Side-chain swaps in a nanobody against a Vibrio ASCH domain-containing protein

The target was an ASCH domain-containing protein from Vibrio: MAQFDYKKITKKTKKLIRAAGAQFTVERNGRKRRGYMVMDGVEKGWRDDHLTETETATCICDIEVLQGDVLSFTKLRVEYRVVDSSPEQPNGEPIYWNVSISR

The starting binder was a nanobody, numbered here sequentially along its chain: QVQLVESGGGVVQPGRSLRLSCAASGFTSDPVIIGWYRQAPGKQRELVARIIIIFGIRNYADSVKGRFTISRDNSKNTMYLQMNSLKPEDTAVYYCAAVEELGDDLFKQHWGQGTQVTVSS

Computed backbone of the complex, before any changes:
Amino acid sequence: MAQFDYKKITKKTKKLIRAAGAQFTVERNGRKRRGYMVMDGVEKGWRDDHLTETETATCICDIEVLQGDVLSFTKLRVEYRVVDSSPEQPNGEPIYWNVSISR
Amino acid sequence: QVQLVESGGGVVQPGRSLRLSCAASGFTSDPVIIGWYRQAPGKQRELVARIIIIFGIRNYADSVKGRFTISRDNSKNTMYLQMNSLKPEDTAVYYCAAVEELGDDLFKQHWGQGTQVTVSS
């Protein structure tokens, strides 16, 4: 267990996210990045006014995204905002990011 | 030779439940994705449920959320689809599916032969 090849695991994991996930773009400070995100279910709900539908999801993502980022899934014609993002980095090198998103 | 064999299909009344099973054999390593698809007459095959194994992520089609549950028994190489509150629109051939990693950057999807589920009164 202590001698995992994390560089190889990281490469395989990101390739799986890209293969199974939905492509999105994110723009920050004039820079546009492409990433892939696998959603662990999308949950619908309502805001306190009971008139505005919300959708939330927990996800994994192959690139770093930050709280407040807007993710554009152009092929799906939907945007989500990043609520929280934390890396999975058992040896200090991120394998992927655990992300909560809403819209 | 990878083999996926479905069982548990049948004819049931609306509102009833069925549990589908898929026995997997012939993999040299654990698959990276397992799941269920279905195909109704005259329609394209659609994803019903999947598990992305290393992440433990389960995805469901919107039409089955809250009614269907995918699960896996690793000790027997068997996965299941529990289908509750069945509706006539769930009528389809259900296919077990698994994705094998063949090496660098290559994935192969394997299919079972299908099991018929018919929901009618």
């Amino acid at each position: 267990m202590a001698q995992f090849d994390y560089k190889k695991i990281t490469k395989k994991t990101k390739k799986l996210i890209r293969a199974a996930g939905a492509q999105f773009t994110v723009e920050r400070n004039g820079r546009k990045r492409r990433g892939y995100m696998v959603m662990d279910g999308v949950e619908k709900g309502w805001r306190d006014d009971h008139l505005t539908e919300t959708e939330t999801a927990t996800c994994i993502c192959d690139i770093e995204v930050l709280q407040g980022d807007v993710l554009s899934f152009t092929k799906l014609r939907v945007e989500y905002r990043v609520v929280d993002s934390s890396p999975e980095q058992p040896n200090g090198e991120p394998i992927y990011w655990n992300v909560s998103i809403s819209r | 030779q990878v083999q996926l064999v479905e069982s548990g299909g049948g004819v049931v009344q609306p509102g009833r439940s069925l549990r589908l099973s898929c026995a997997a054999s012939g993999f040299t390593s654990d698959p990276v994705i397992i799941g269920w698809y279905r195909q109704a007459p005259g329609k394209q095959r659609e994803l019903v449920a999947r598990i992305i194994i290393i992440f433990g992520i389960r995805n469901y089609a919107d039409s089955v959320k809250g009614r269907f549950t995918i699960s896996r028994d690793n000790s027997k190489n068997t996965m299941y689809l529990q289908m509750n509150s069945l509706k006539p629109e769930d009528t389809a051939v259900y296919y077990c599916a698994a994705v094998e990693e063949l090496g660098d950057d290559l994935f192969k999807q394997h299919w079972g032969q299908g099991t018929q589920v018919t929901v009618s009164s």

All structures and changes in binding were predicted by computation, and none was confirmed by measurement.

The first design carried Phe107Tyr in the binder's CDR3 loop, where the phenylalanine rested against target Leu16 and Ala19. The binder bearing this swap was predicted to engage the target less tightly than the starting nanobody, which remained the template, the best design so far. The variant could not be placed reliably on the target, so its contacts offered no explanation.

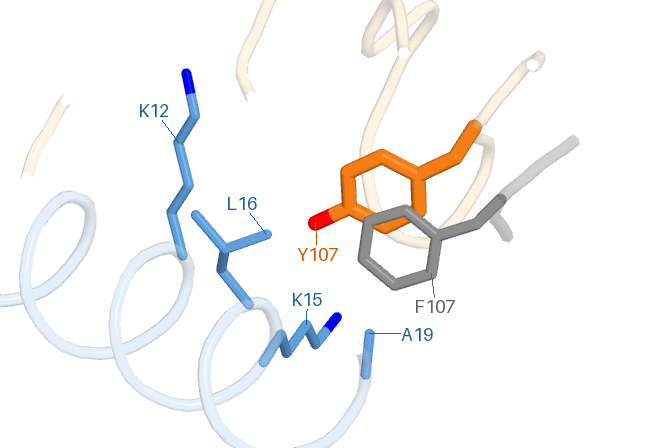
Phe107Tyr beside target Lys12, Lys15, Leu16 and Ala19, with the old side chain gray, the new one orange and target residues blue. Each close-up shows one of several predicted models, with close polar atoms joined by dashes; only those that persist from model to model count as bonds in the text.

Gly103Glu replaced a CDR3 glycine that had no steady contact with the target. This design was computed to bind more strongly and became the template. The glutamate made no lasting contact either, although its negative charge may have suited the lysines of the target's helix.

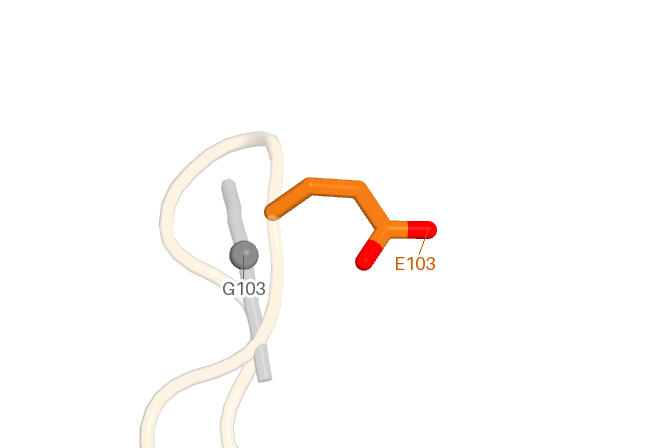
Gly103Glu, with no target residue near enough to be drawn.

Phe55Tyr added a hydroxyl to a CDR2 ring that lay against target Thr13, Ile17, Ile60 and Tyr96. The variant's predicted affinity was far lower than the template's. No dependable binding geometry emerged. A hydroxyl gives up water when buried, and this largely nonpolar patch may have offered no hydrogen bond in return.

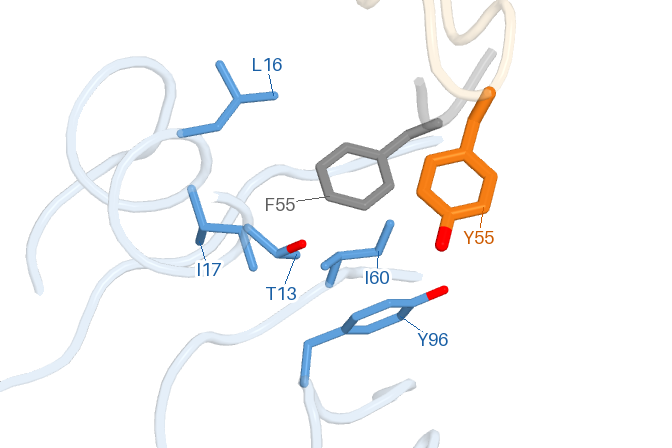
Phe55Tyr, laid onto the earlier design's pose, among target Thr13, Leu16, Ile17, Ile60 and Tyr96.

Asn59Leu changed a CDR2 residue that hydrogen-bonded to the backbone of target Met39. The computed effect on binding was strongly negative, and the arrangement of the complex became uncertain. Leucine is close to asparagine in size, but its side chain cannot form hydrogen bonds, which probably accounted for the loss.

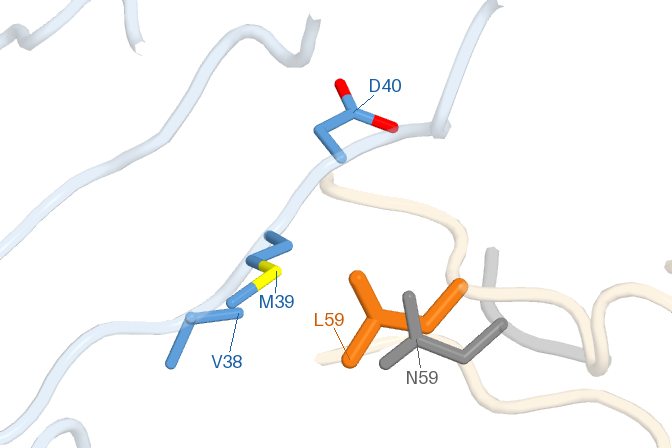
Asn59Leu near target Val38, Met39 and Asp40.

Asn59Asp exchanged the same amide, the partner of target Met39, for a carboxylate. This swap was expected to weaken binding greatly relative to the template, and it yielded no reliable placement. Aspartate keeps the shape of asparagine but cannot donate a side-chain hydrogen bond. Taken with the leucine result, this suggested that the target's backbone needed a donor here.

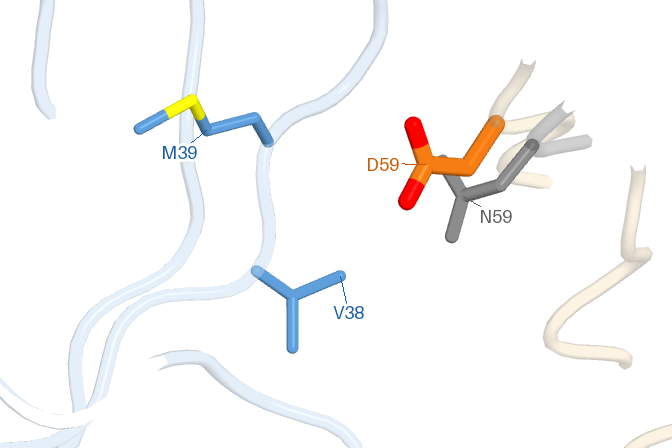
Asn59Asp near target Val38 and Met39.

Asp104Tyr altered a CDR3 residue whose backbone hydrogen-bonded to target Lys15. Modelled engagement of the target waned sharply, leaving no well-defined complex. A backbone bond does not require a particular side chain, so the cause may have been the loss of negative charge near the lysine, or a loop distorted by the bulky ring.

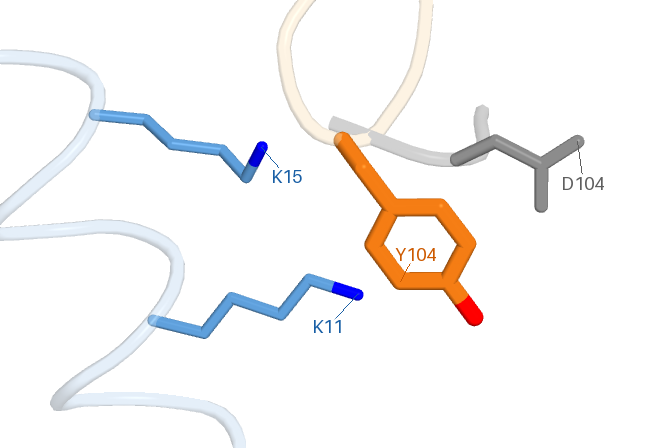
Asp104Tyr near target Lys11 and Lys15.

Val32Leu + Ile33Leu changed neighboring CDR1 residues that both leaned on target Leu16. The binder bearing the pair was predicted to hold the target far less tightly than the template did, and its position was unresolved. Both original side chains branch close to the backbone and may have fitted Leu16 better, but neither swap could be blamed individually.

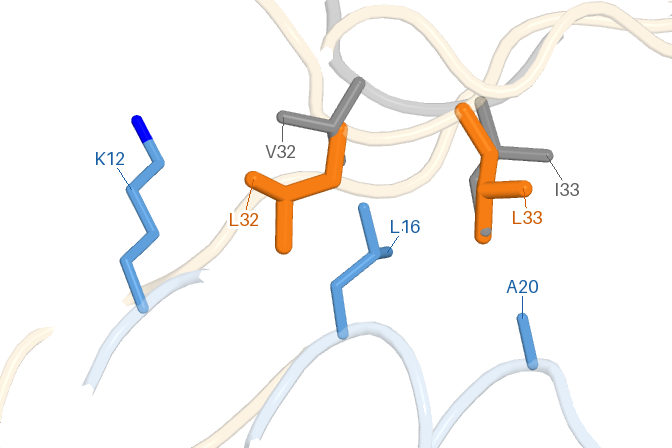
Val32Leu + Ile33Leu beside target Lys12, Leu16 and Ala20.

Ile52Val shortened a CDR2 side chain that touched target Leu16 and Val38. This design was computed to bind much more weakly than the template and gave no trustworthy structure of the complex. Isoleucine reached both a helix and a strand of the target, and valine, one carbon smaller, may have left a gap between them.

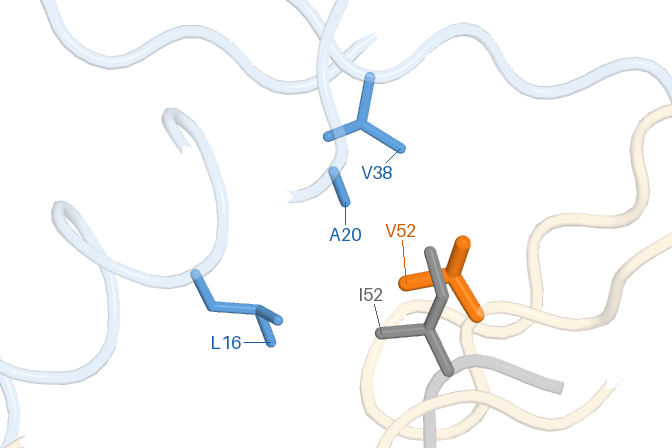
Ile52Val beside target Leu16, Ala20 and Val38.

Glu101Asp shortened a CDR3 acid that formed a salt bridge with target Lys12. The variant's predicted affinity was higher, and it became the template. Aspartate kept the bridge to Lys12 and also paired with target Lys15. The shorter side chain probably held its charge where both lysines, about a helical turn apart, could share it.

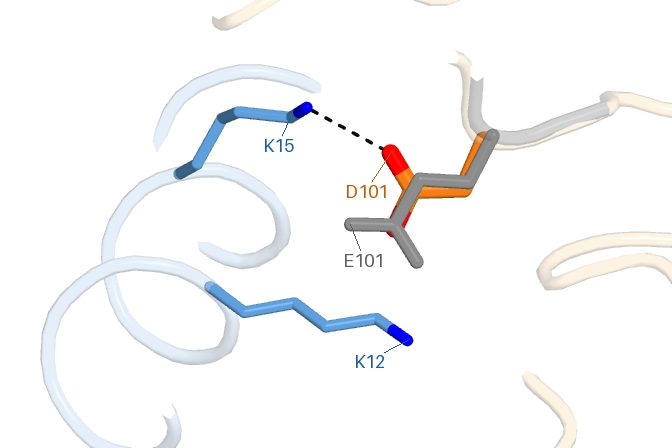
Glu101Asp beside target Lys12 and Lys15.

Phe107Tyr was then made on the template carrying Glu103 and Asp101, in which the phenylalanine lay against target Lys15, Leu16 and Ala19. The computed effect on binding was positive, and the swap was carried forward. Tyrosine preserved that packing and hydrogen-bonded to the backbone of target Leu16. Binder Ile54 also gained contact with Leu16, and the backbone of binder Leu106 bonded to target Lys15. Since the same swap had been unfavorable in the starting nanobody, the intervening CDR3 changes may have positioned the ring so that its hydroxyl found a partner.

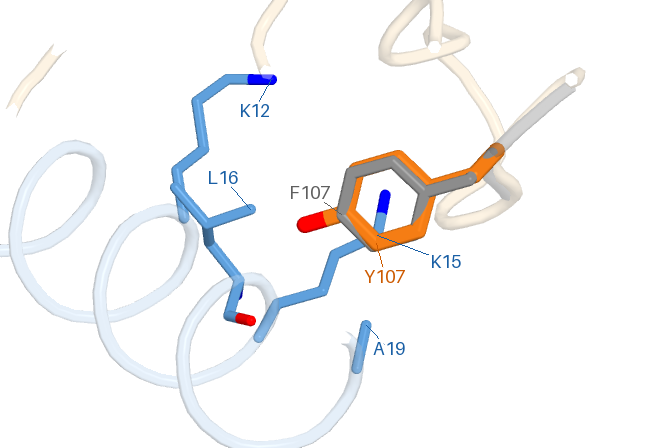
Phe107Tyr beside target Lys12, Lys15, Leu16 and Ala19.

Ile54Leu + Leu106Pro changed a CDR2 residue touching target Leu16 and a CDR3 residue whose backbone bonded to target Lys15. The pair was expected to strengthen binding, and both swaps entered the template. Leu54 reached target Thr13 as well as Leu16, whereas Pro106 had no persistent contact. Elsewhere, binder Ile52 met target Ala20, binder Phe55 met target Leu16, and binder Glu103 formed a salt bridge with target Lys8, while binder Asp101 lost its bridge to target Lys12. Closer CDR2 packing or a stiffer CDR3 could have been responsible, but the swaps were not tested separately.

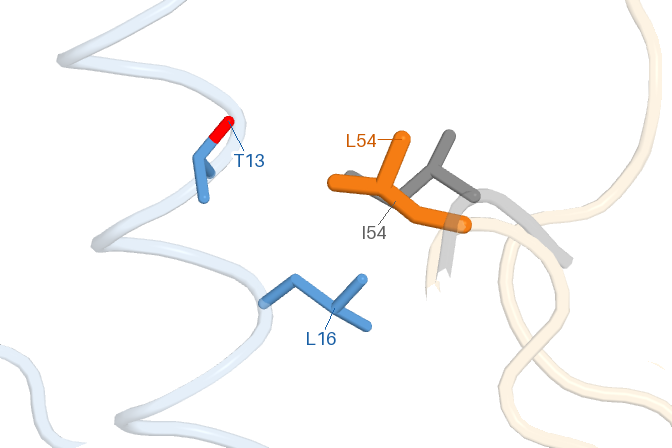
Ile54Leu beside target Thr13 and Leu16.

Tyr107Asn put a small amide in place of the ring that covered target Lys15, Leu16 and Ala19 and bonded to the Leu16 backbone. Predicted engagement fell far below that of the template. Asparagine only grazed Lys15 and Ala19, and binder Glu103 lost its packing and salt bridge with target Lys12 and its backbone bond to Lys15. A polar group alone was apparently insufficient, and the ring may also have steadied the surrounding loop.

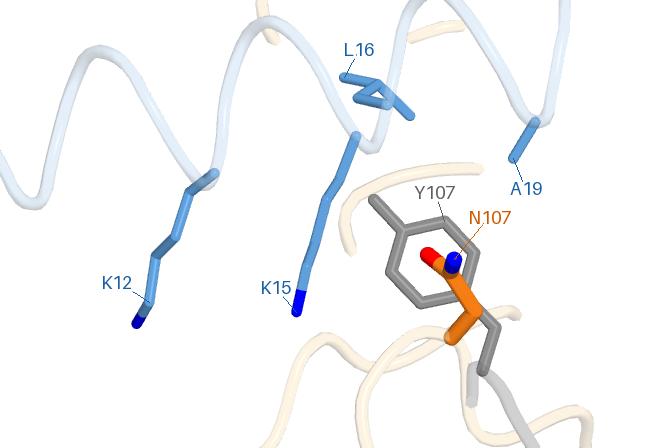
Tyr107Asn near target Lys12, Lys15, Leu16 and Ala19.

Arg50Phe replaced a CDR2 arginine that lay against target Ala20 and hydrogen-bonded to its backbone. The binder bearing this swap was modelled as engaging the target far less tightly than the template, and it could not be positioned with confidence. A rigid ring with no hydrogen-bond donor was probably a poor substitute for a flexible side chain that could reach the target's backbone.

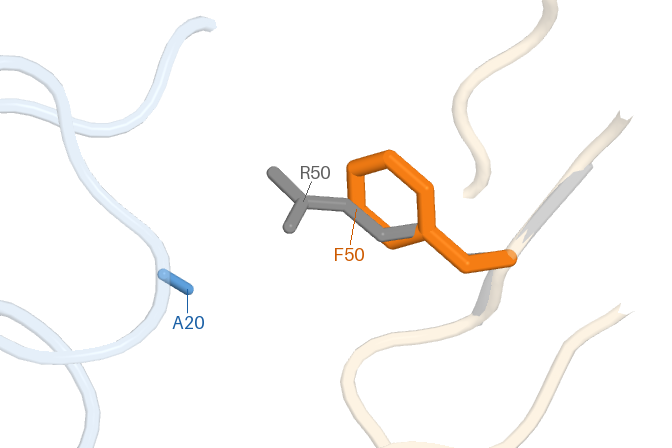
Arg50Phe, laid onto the earlier design's pose, beside target Ala20.

Ile33Tyr introduced an aromatic ring at a CDR1 position in contact with target Leu16. This design was computed to bind more weakly than the template. Tyrosine still touched Leu16, but binder Val32 no longer did, and binder Glu103 stopped packing against target Lys12. The larger side chain may have kept its own contact at the expense of others.

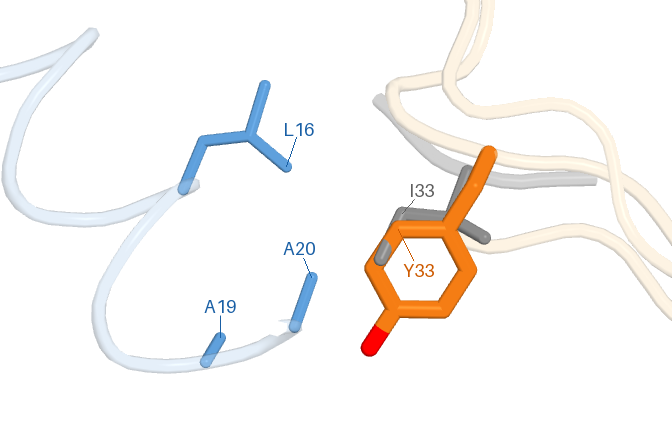
Ile33Tyr beside target Leu16, Ala19 and Ala20.

Phe55Leu + Asp101Glu changed the ring seated among target Thr13, Leu16, Ile17, Ile60 and Tyr96, together with the acid paired with target Lys15. The variant's predicted affinity was far lower than the template's. Leu55 retained only the contact with Leu16. Glu101 bridged target Lys12 and Lys15, and binder Leu54 gained contact with Lys12, but binder Glu103 lost its hold on target Lys8 and Lys12. An underfilled hydrophobic patch was a plausible cause, although glutamate at 101 had also been less favorable than aspartate earlier, and both swaps may have contributed.

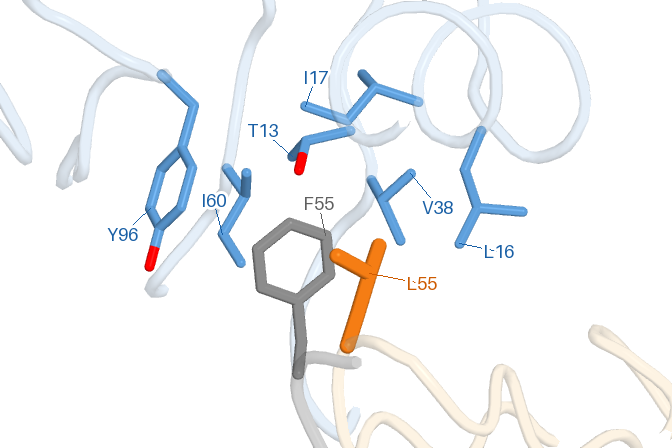
Phe55Leu among target Thr13, Leu16, Ile17, Val38, Ile60 and Tyr96.

Arg50Met + Phe55Trp replaced the arginine bonded to target Ala20 and enlarged the ring in that same hydrophobic patch. The computed effect on binding was negative, and the template was retained. Methionine merely brushed Ala20, while tryptophan kept the ring's contacts except that with target Tyr96. Binder Asn59 lost its bond to target Met39, and binder Glu103 its packing against target Lys12. The missing donor at 50, a shift caused by the larger ring, or both could have explained the result.

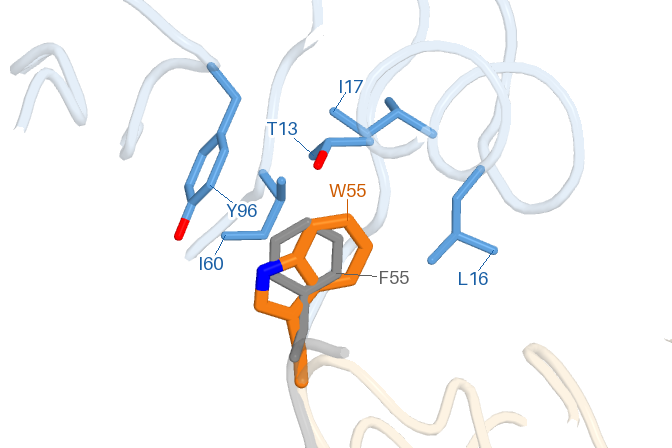
Phe55Trp among target Thr13, Leu16, Ile17, Ile60 and Tyr96.

The best design overall carried Ile54Leu + Glu101Asp + Gly103Glu + Leu106Pro + Phe107Tyr. It was predicted to bind far better than the starting nanobody, with moderate confidence in the modelled interface. Its sequence was: QVQLVESGGGVVQPGRSLRLSCAASGFTSDPVIIGWYRQAPGKQRELVARIIILFGIRNYADSVKGRFTISRDNSKNTMYLQMNSLKPEDTAVYYCAAVEDLEDDPYKQHWGQGTQVTVSS

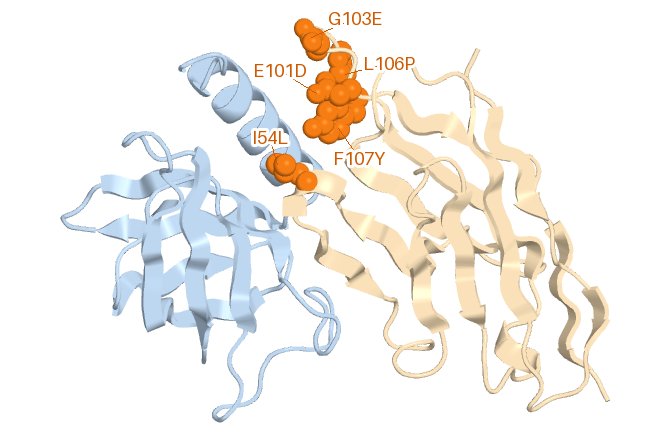
The whole final complex, with the target pale blue, the binder pale orange and the side chains that differ from the start as orange spheres.

The predictions favored a binder that surrounded target Leu16 with closely fitted nonpolar side chains: Val32, Ile33, Ile52, Leu54 and Phe55, the last extending to target Ile17, Ile60 and Tyr96. Alongside these, they favored hydrogen-bond donors at binder Arg50 and Asn59, facing the backbone of target Ala20 and Met39. In CDR3 they favored acids at 101, 103 and 104, near target Lys8, Lys12 and Lys15, and an aromatic ring at 107, where tyrosine was preferred once Asp101 and Glu103 were present.

The changes they disfavored were a hydroxyl at binder position 55, a smaller side chain at 52 or 107, a bulky ring at 33 or 104, and the loss of a donor at 50 or 59. Leucine or tryptophan at 55, and leucines at 32 and 33, also fared poorly in the predictions, though each was tested only as part of a pair.